Mutations in a minibinder designed against a Rhizopus CSN8/PSMD8/EIF3K domain-containing protein

The target was a CSN8/PSMD8/EIF3K domain-containing protein from Rhizopus, with the sequence: MKRWTGLEQKDTKETQFAKSLIHCIFVSENPIEYFKLYQQAPYYPYRLMMDQYHEKVRIRAIKTLRKAYLSVSLQWAKIWLGLEQEVEVVPMMNRLMQCVDRVDANLQVVHFIRSNNKKTNQA

The starting binder had the sequence: NRMEEIFDKADNAESYDEAQAALDEAKEFVKSLPLSEKRQKAAEEVFKEIAKFIKEPKEKGEEYSKEANRELRLLIIFAIIFFDELADDDDDD

Backbone model:
């Protein structure tokens, strides 16, 4: 069942926000767009609801980064996780997934713990 | 279908009392979802804030109109979709 069918009845700025948010959560799973939409929320109840979903967005974002990369810059991770400061990245990643092996201070890069999934995929 | 009944009630509301009835049904629907205590408390706060879209115009003596209350109906509908999906994600993690 299409859970957002009721949102198709009118094409307004507020309807477009709700459609974009549903698309972002269920289709694209784009964390950068999610946090951008959070800043653009037209009414406070949307922010309250999105606050409850921030953690899931961040977990999915970290999973995506780990599947795609062995390491990522702190700057990119900050943007990807919707954080205000780079110093927040490592505590967030470890709190949510315990996934950081080390930080290279010279390159400002986070190295992920290698996954057993890579070993099984390459056997 | 319960969600669709609530959608219809919110969308067809012709008074603030009918909009409030739809909001009350949405609140009861979300209470029935398998959400954590933290998320149930958050839902209560969301519905309290949505209720202001009914309370404030009524206090100002504004007449109800579907056009003027489109955002209210959208918020009711979105809230039940959103919390229903949040409950599903907890189960499917």
């Amino acid at each position: 069942m299409k859970r957002w069918t009721g949102l198709e009845q009118k094409d307004t700025k507020e309807t477009q926000f709700a459609k974009s948010l549903i698309h972002c959560i269920f289709v694209s799973e784009n964390p950068i767009e999610y946090f951008k939409l959070y800043q653009q929320a037209p009414y406070y109840p949307y922010r309250l609801m999105m606050d409850q979903y921030h953690e899931k967005v961040r977990i999915r974002a970290i999973k995506t980064l780990r599947k795609a990369y062995l390491s990522v810059s702190l700057q990119w991770a900050k943007i990807w996780l919707g954080l205000e400061q780079e110093v927040e990245v490592v505590p967030m990643m470890n709190r949510l997934m315990q996934c950081v092996d080390r930080v290279d201070a010279n390159l400002q890069v986070v190295h992920f713990i290698r996954s057993n999934n890579k070993k099984t995929n390459q056997a | 279908n319960r969600m669709e009944e609530i959608f219809d009630k919110a969308d067809n509301a012709e008074s603030y009392d009918e909009a409030q009835a739809a909001l009350d049904e949405a609140k009861e629907f979300v209470k029935s979802l398998p959400l954590s205590e933290k998320r149930q408390k958050a839902a209560e706060e969301v519905f309290k804030e949505i209720a202001k879209f009914i309370k404030e115009p009524k206090e100002k003596g504004e007449e109800y109109s579907k056009e003027a209350n489109r955002e209210l109906r959208l918020l009711i509908i979105f809230a039940i979709i959103f919390f229903d999906e949040l409950a599903d994600d907890d189960d499917d993690d």

All structures and binding outcomes described here were predicted by computation, and none came from an experiment.

The binder mutant I50S+F78W+E85W+D89M was predicted to bind much worse than its parent, the starting design. The small S50 nearly lost touch with target P45, and M89 gave up the salt bridge to target R60 and the backbone hydrogen bond to target K56. W78 reached target W4 and A18 but left L21 and M49, while W85 added target M1 and I22. The new packing may not have offset these losses, although no single mutation could be blamed.

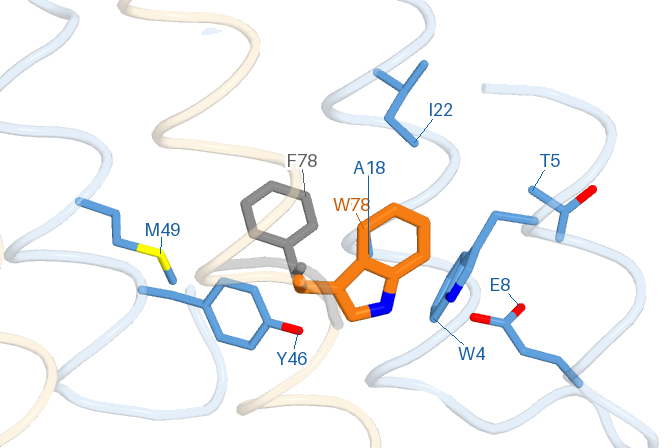
F78W near target W4, A18, I22, Y46 and M49, with the old side chain in gray, the new one in orange and target residues in blue. Throughout, dashed lines are the polar contacts of just the one model drawn; the description keeps to bonds found in a majority of the models.

A42N+E45F+V46Y+L74I was computed to be highly unfavorable. In the parent, A42 lay against target Q52, V46 against target L48 and M49, and L74 against target L7, while E45 only grazed target L48. The mutant could not be placed reliably on the target. Larger side chains may have crowded the third helix, but there were no dependable new contacts to confirm this.

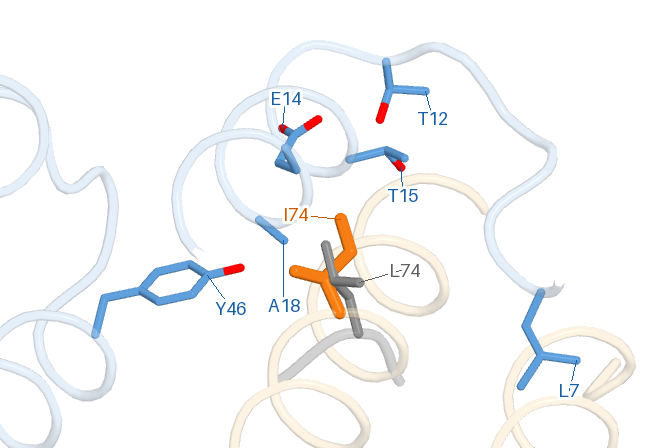
L74I with target L7, T12, E14, T15, A18 and Y46.

On its own, E49L was predicted to be severely damaging. Binder E49 had rested against target Y44 and L48, and with leucine there the model found no convincing binding arrangement. Leucine might seem a natural partner for those residues, so the packing did not explain the result. The length or charge of glutamate may have mattered.

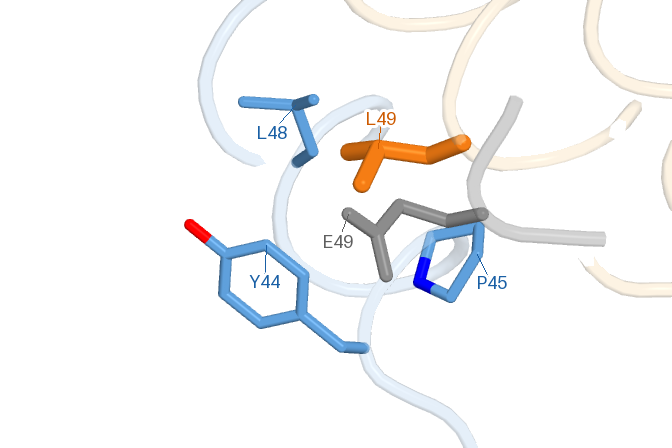
E49L beside target Y44, P45 and L48.

Predicted binding was far weaker for V46Y+I50M+R70Q+E85L. Q70 removed a like-charge pairing with target K10 and hydrogen-bonded to target Q9, and L85 touched target Y53 as well as F26. However, the tyrosine at binder position 46 exchanged target L48 for P45, and M50 lost its hold on that proline. Disturbed packing along the third helix plausibly outweighed the gains.

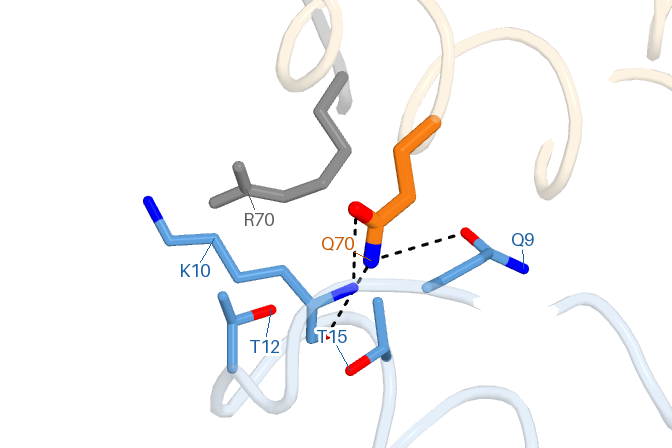
R70Q with target Q9, K10, T12 and T15.

F78H was predicted to be tolerated, with binding essentially unchanged. The phenylalanine had sat among target L21, I22, Y46 and M49. Histidine kept I22 and Y46, traded the other two for A18, and hydrogen-bonded to target Y46 and the backbone of target W4. These polar bonds may have compensated for the reduced hydrophobic packing. The parent was retained.

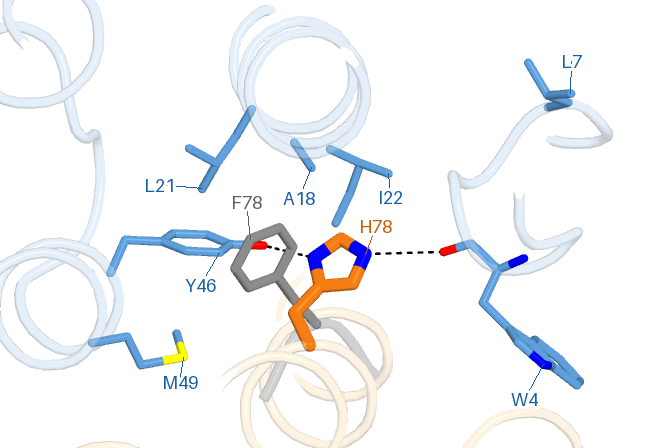
F78H among target W4, A18, L21, I22, Y46 and M49.

The mutant E49V+E71V+L75V+E85D was predicted to bind much worse. The binder shifted on the target, and the shorter V75 no longer reached target Y43. V49 still contacted target Y44 and L48, V71 removed a negative charge near target E14, and D85 formed a hydrogen bond to target Y53 and a salt bridge to target K56. Given the E49L result, loss of E49 was a reasonable suspect.

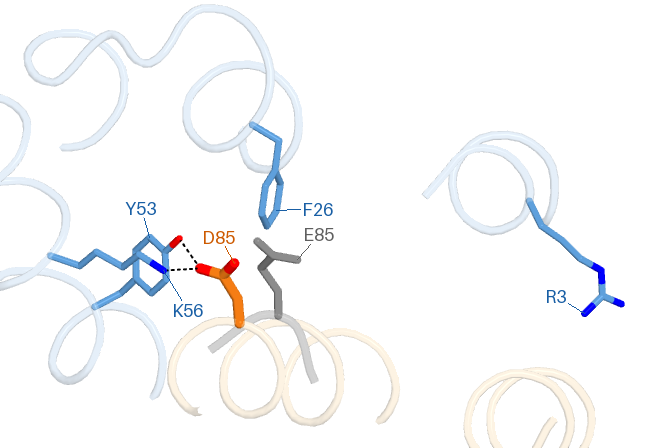
E85D with target R3, F26, Y53 and K56.

V46I+F53I+E71V+F78L was computed to be unfavorable, though less drastically. I46 preserved the contacts with target L48 and M49, and V71 stayed against target Y43. By contrast, binder I53 lost target Y43 and only brushed P45, both of which the phenylalanine had covered. L78 gained target A18 but gave up L21 and M49. Removing these aromatic rings probably thinned the interface, although their separate effects were not resolved.

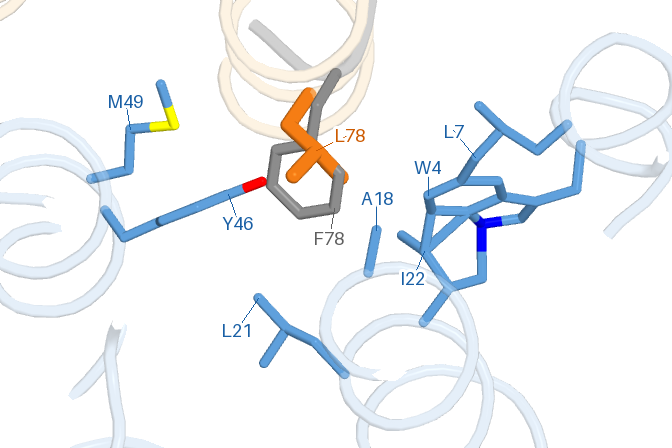
F78L among target A18, L21, I22, Y46 and M49.

K38N left predicted binding about the same. Neither lysine nor asparagine made a lasting contact with the target from this third-helix position, so the change of charge appeared to matter little.

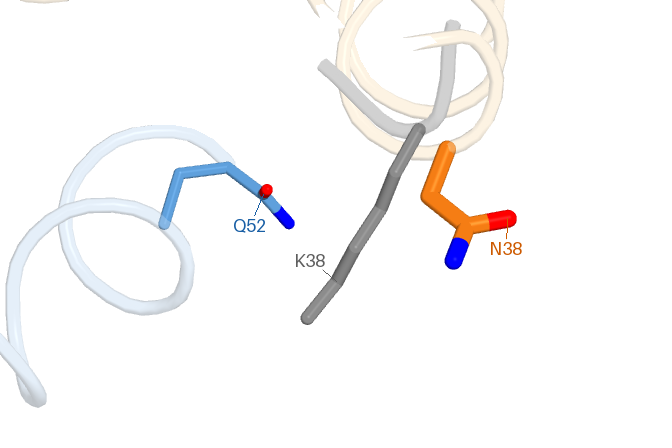
K38N with target Q52.

F78M was predicted to bind better, and this mutant became the parent. Methionine retained target L21, I22 and Y46 and added A18, while losing M49. Nearby, binder F82 gained contact with target M50. Of the replacements tried at position 78, only methionine kept L21 while also reaching A18, which suggested that a flexible, unbranched hydrophobic chain fitted this hollow better than the rigid phenyl ring.

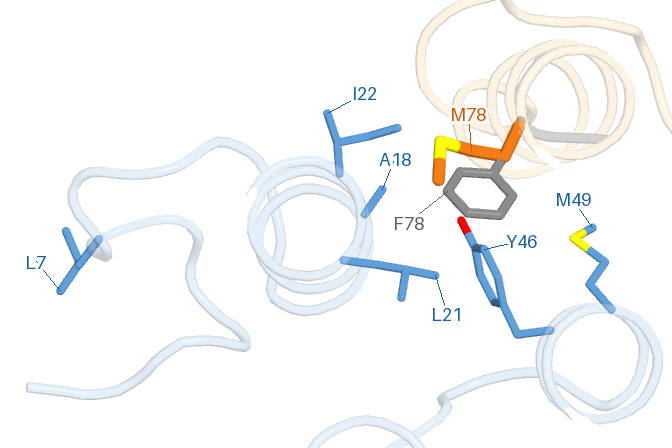
F78M among target A18, L21, I22, Y46 and M49.

Against the new parent, I77Y was computed to be neutral and was not kept. Isoleucine had made no persistent contact, whereas tyrosine reached target W4. Meanwhile, binder L74 and M78 lost target A18, and M78 picked up target M49. The added aromatic contact thus came with a reshuffling of its neighbors and no evident net benefit.

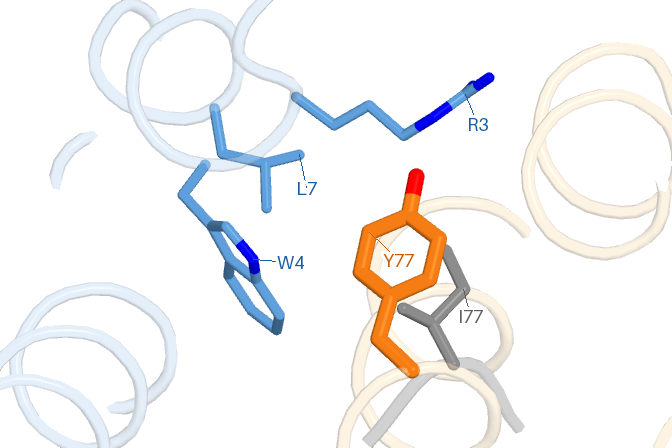
I77Y beside target R3, W4 and L7.

Predicted binding also changed little with E28D+E71I+D92N+D93N. I71 kept target Y43 and removed the like-charge pairing with target E14. Position 28 remained away from the interface, and the asparagines in the binder's tail lost their hold on target K63, including a backbone hydrogen bond from position 93. These effects were either small or offset one another, and the parent stayed in place.

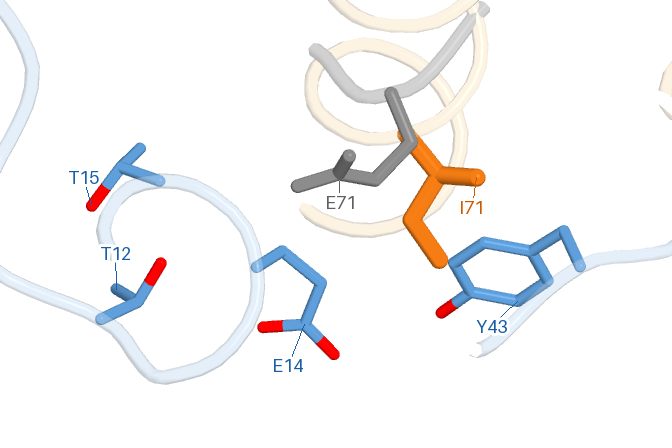
E71I with target T12, E14, T15 and Y43.

R73Y was predicted to be tolerated, without being an improvement. The arginine had no stable partner on the target, and the tyrosine lay against target R3. Binder L74 lost target A18 and binder I81 lost target I22, so here too an added peripheral contact accompanied losses elsewhere.

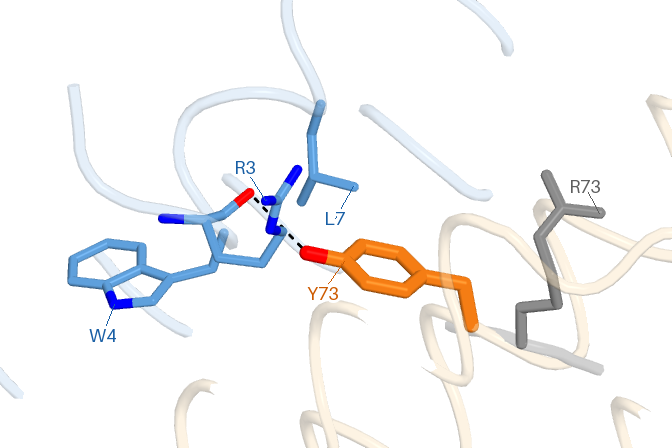
R73Y beside target R3, W4 and L7.

E45R+L75F+M78H+I81V was predicted to be highly damaging. No reliable bound structure emerged. In the parent, E45 touched target L48, L75 touched target P45 and Y46, M78 filled the hollow by target L21, and I81 touched target I22 and F26. Histidine had been tolerated at position 78 alone, so crowding by F75 or the simultaneous disturbance of neighboring hydrophobic positions seemed a likelier cause.

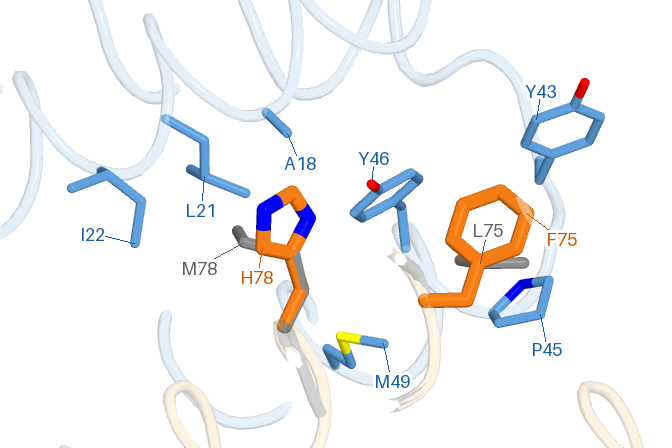
M78H and L75F, with the mutant superimposed on the parent's pose, near target A18, L21, I22, Y43, P45, Y46 and M49.

E45R+E71I+I77Y+E85D was predicted to be advantageous, and all four mutations passed into the next parent. R45 kept target L48 and added a hydrogen bond to target Y44. In the F78M parent, E85 already packed against target F26 and Y53 and formed a salt bridge and a backbone hydrogen bond with target K56. The shorter D85 preserved these and added a hydrogen bond to Y53. I71 removed a charge near target E14, although binder E67 now approached it, and Y77 made no lasting contact. The new hydrogen bonds were a plausible source of the gain, but neither was tested alone, and both R45 and D85 had appeared in unfavorable combinations.

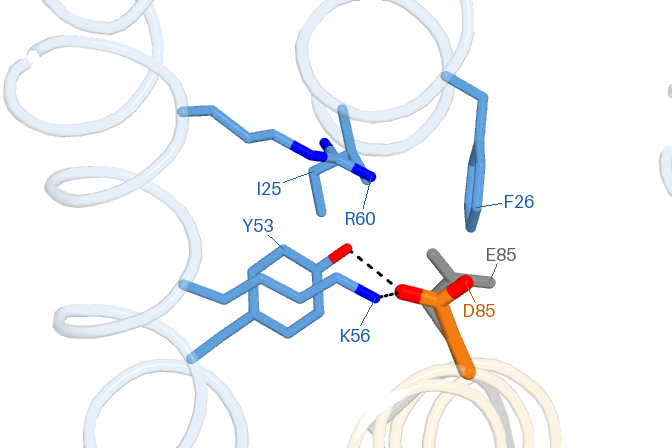
E85D with target I25, F26, Y53, K56 and R60.

Relative to this parent, M3E+F7W+I81H+L86V was predicted to bind far worse. Binder position 3 stayed clear of the target, and W7 touched target R3 as phenylalanine had. The larger differences lay in the fourth helix, where H81 touched only target M1 in place of W4, I22 and F26, and V86 kept target Y53 but lost Q52. A polar ring and a shortened side chain probably left this hydrophobic patch poorly covered.

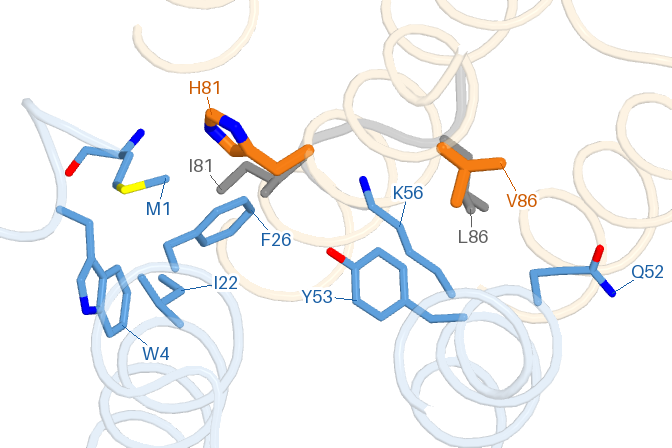
I81H and L86V with target M1, W4, I22, F26, Q52 and Y53.

K55R made no appreciable difference to predicted binding. The mutation conserved the positive charge at a binder position where neither side chain engaged the target, and it was not adopted.

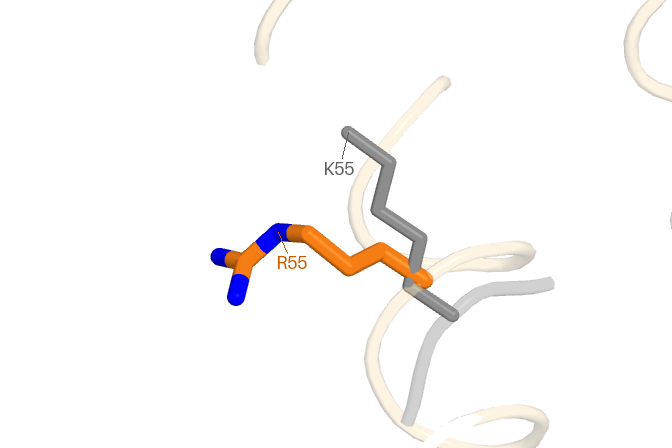
K55R, with no target residue close enough to be drawn.

M3F was computed to be neutral. Like the methionine it replaced, the phenylalanine in the binder's first helix found no regular partner on the target. Extra hydrophobic bulk apparently offered nothing there, and the parent was unchanged.

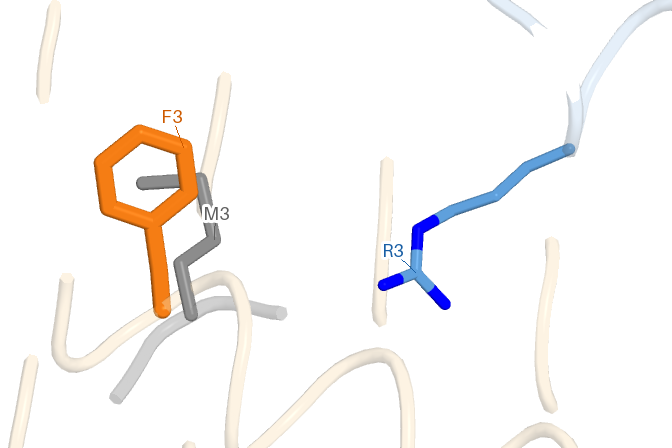
M3F with target R3.

For M3A+R39A+R70K+D85F, predicted binding was much weaker. Binder positions 3 and 39 had contributed little or no contact, and K70 only skimmed target T12, against which arginine had packed. F85 lay against target I25, F26 and Y53 but gave up the hydrogen bonds and salt bridge of aspartate. Binder D89 and D90 formed substitute interactions with target Y53 and K56, respectively, which seemingly did not suffice. Tryptophan and leucine at position 85 had also occurred only in poor mutants, consistent with a preference for an acid.

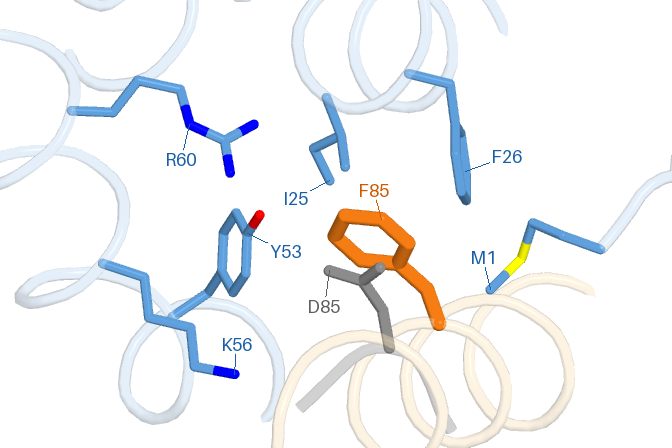
D85F with target I25, F26, Y53, K56 and R60.

V46L+E49Q+I81A+L86Y was computed to be strongly unfavorable. A81 was too short to reach target W4, I22 or F26, and L46 moved from target L48 to P45 while keeping M49. Q49 retained the contacts of glutamate without its charge. Y86 gained hydrogen bonds to the target backbone at Q52 and Y53, but these probably could not make up for the changes elsewhere, particularly the lost packing at position 81.

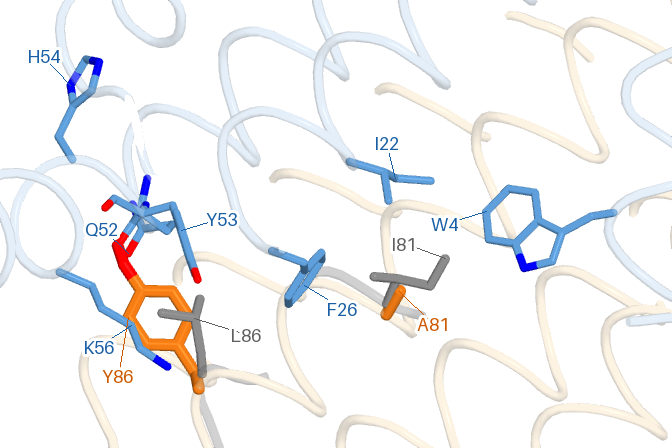
L86Y and I81A with target W4, I22, F26, Q52, Y53 and K56.

The best design overall was E45R+E71I+I77Y+F78M+E85D. It had a confidently modelled interface and was predicted to bind far better than the starting design. Its sequence was: NRMEEIFDKADNAESYDEAQAALDEAKEFVKSLPLSEKRQKAAERVFKEIAKFIKEPKEKGEEYSKEANRILRLLIYMAIIFFDDLADDDDDD

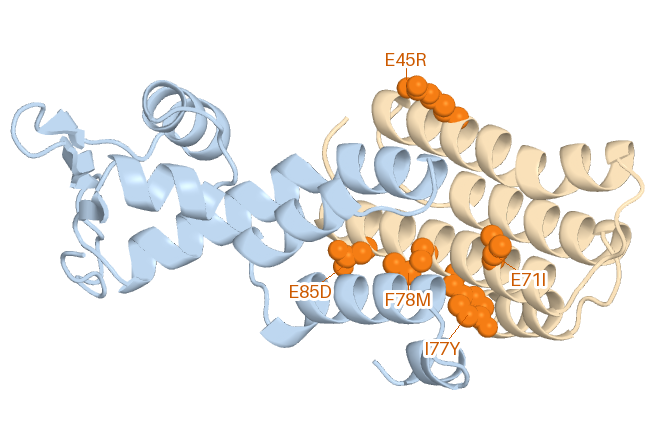
The final complex, with the target in pale blue, the binder in pale orange and side chains that differ from the start as orange spheres.

Taken together, the predictions favored a hydrophobic face on the binder's fourth helix. M78 met target L21, I22, Y46 and M49, and methionine there was the only gain traced to a single mutation. Around it, L75 covered target P45 and Y46, I81 covered target W4, I22 and F26, and L86 covered target Q52 and Y53. Binder F82, which was never mutated, spanned target L21, I25, M49, M50 and Y53. On the third helix, the predictions favored keeping a compact V46 against target L48 and M49, I50 against target P45, and an aromatic F53 over target Y43 and P45.

At the margins, the favored design placed acids at binder positions 85 and 89 by target K56, arginine at 45 by target Y44, and uncharged isoleucine at 71 on target Y43. It also retained E49, whose replacement by leucine was enough to disrupt the predicted complex.

The predictions argued against replacing E49, enlarging position 46, shortening the side chains at 50, 53, 75 or 81, and exchanging the acid at 85 for a hydrophobic residue. Except for E49, these cautions rested on combined mutations. Single changes at peripheral binder positions 3, 38, 55, 73 and 77 brought no predicted benefit, even when they added a contact.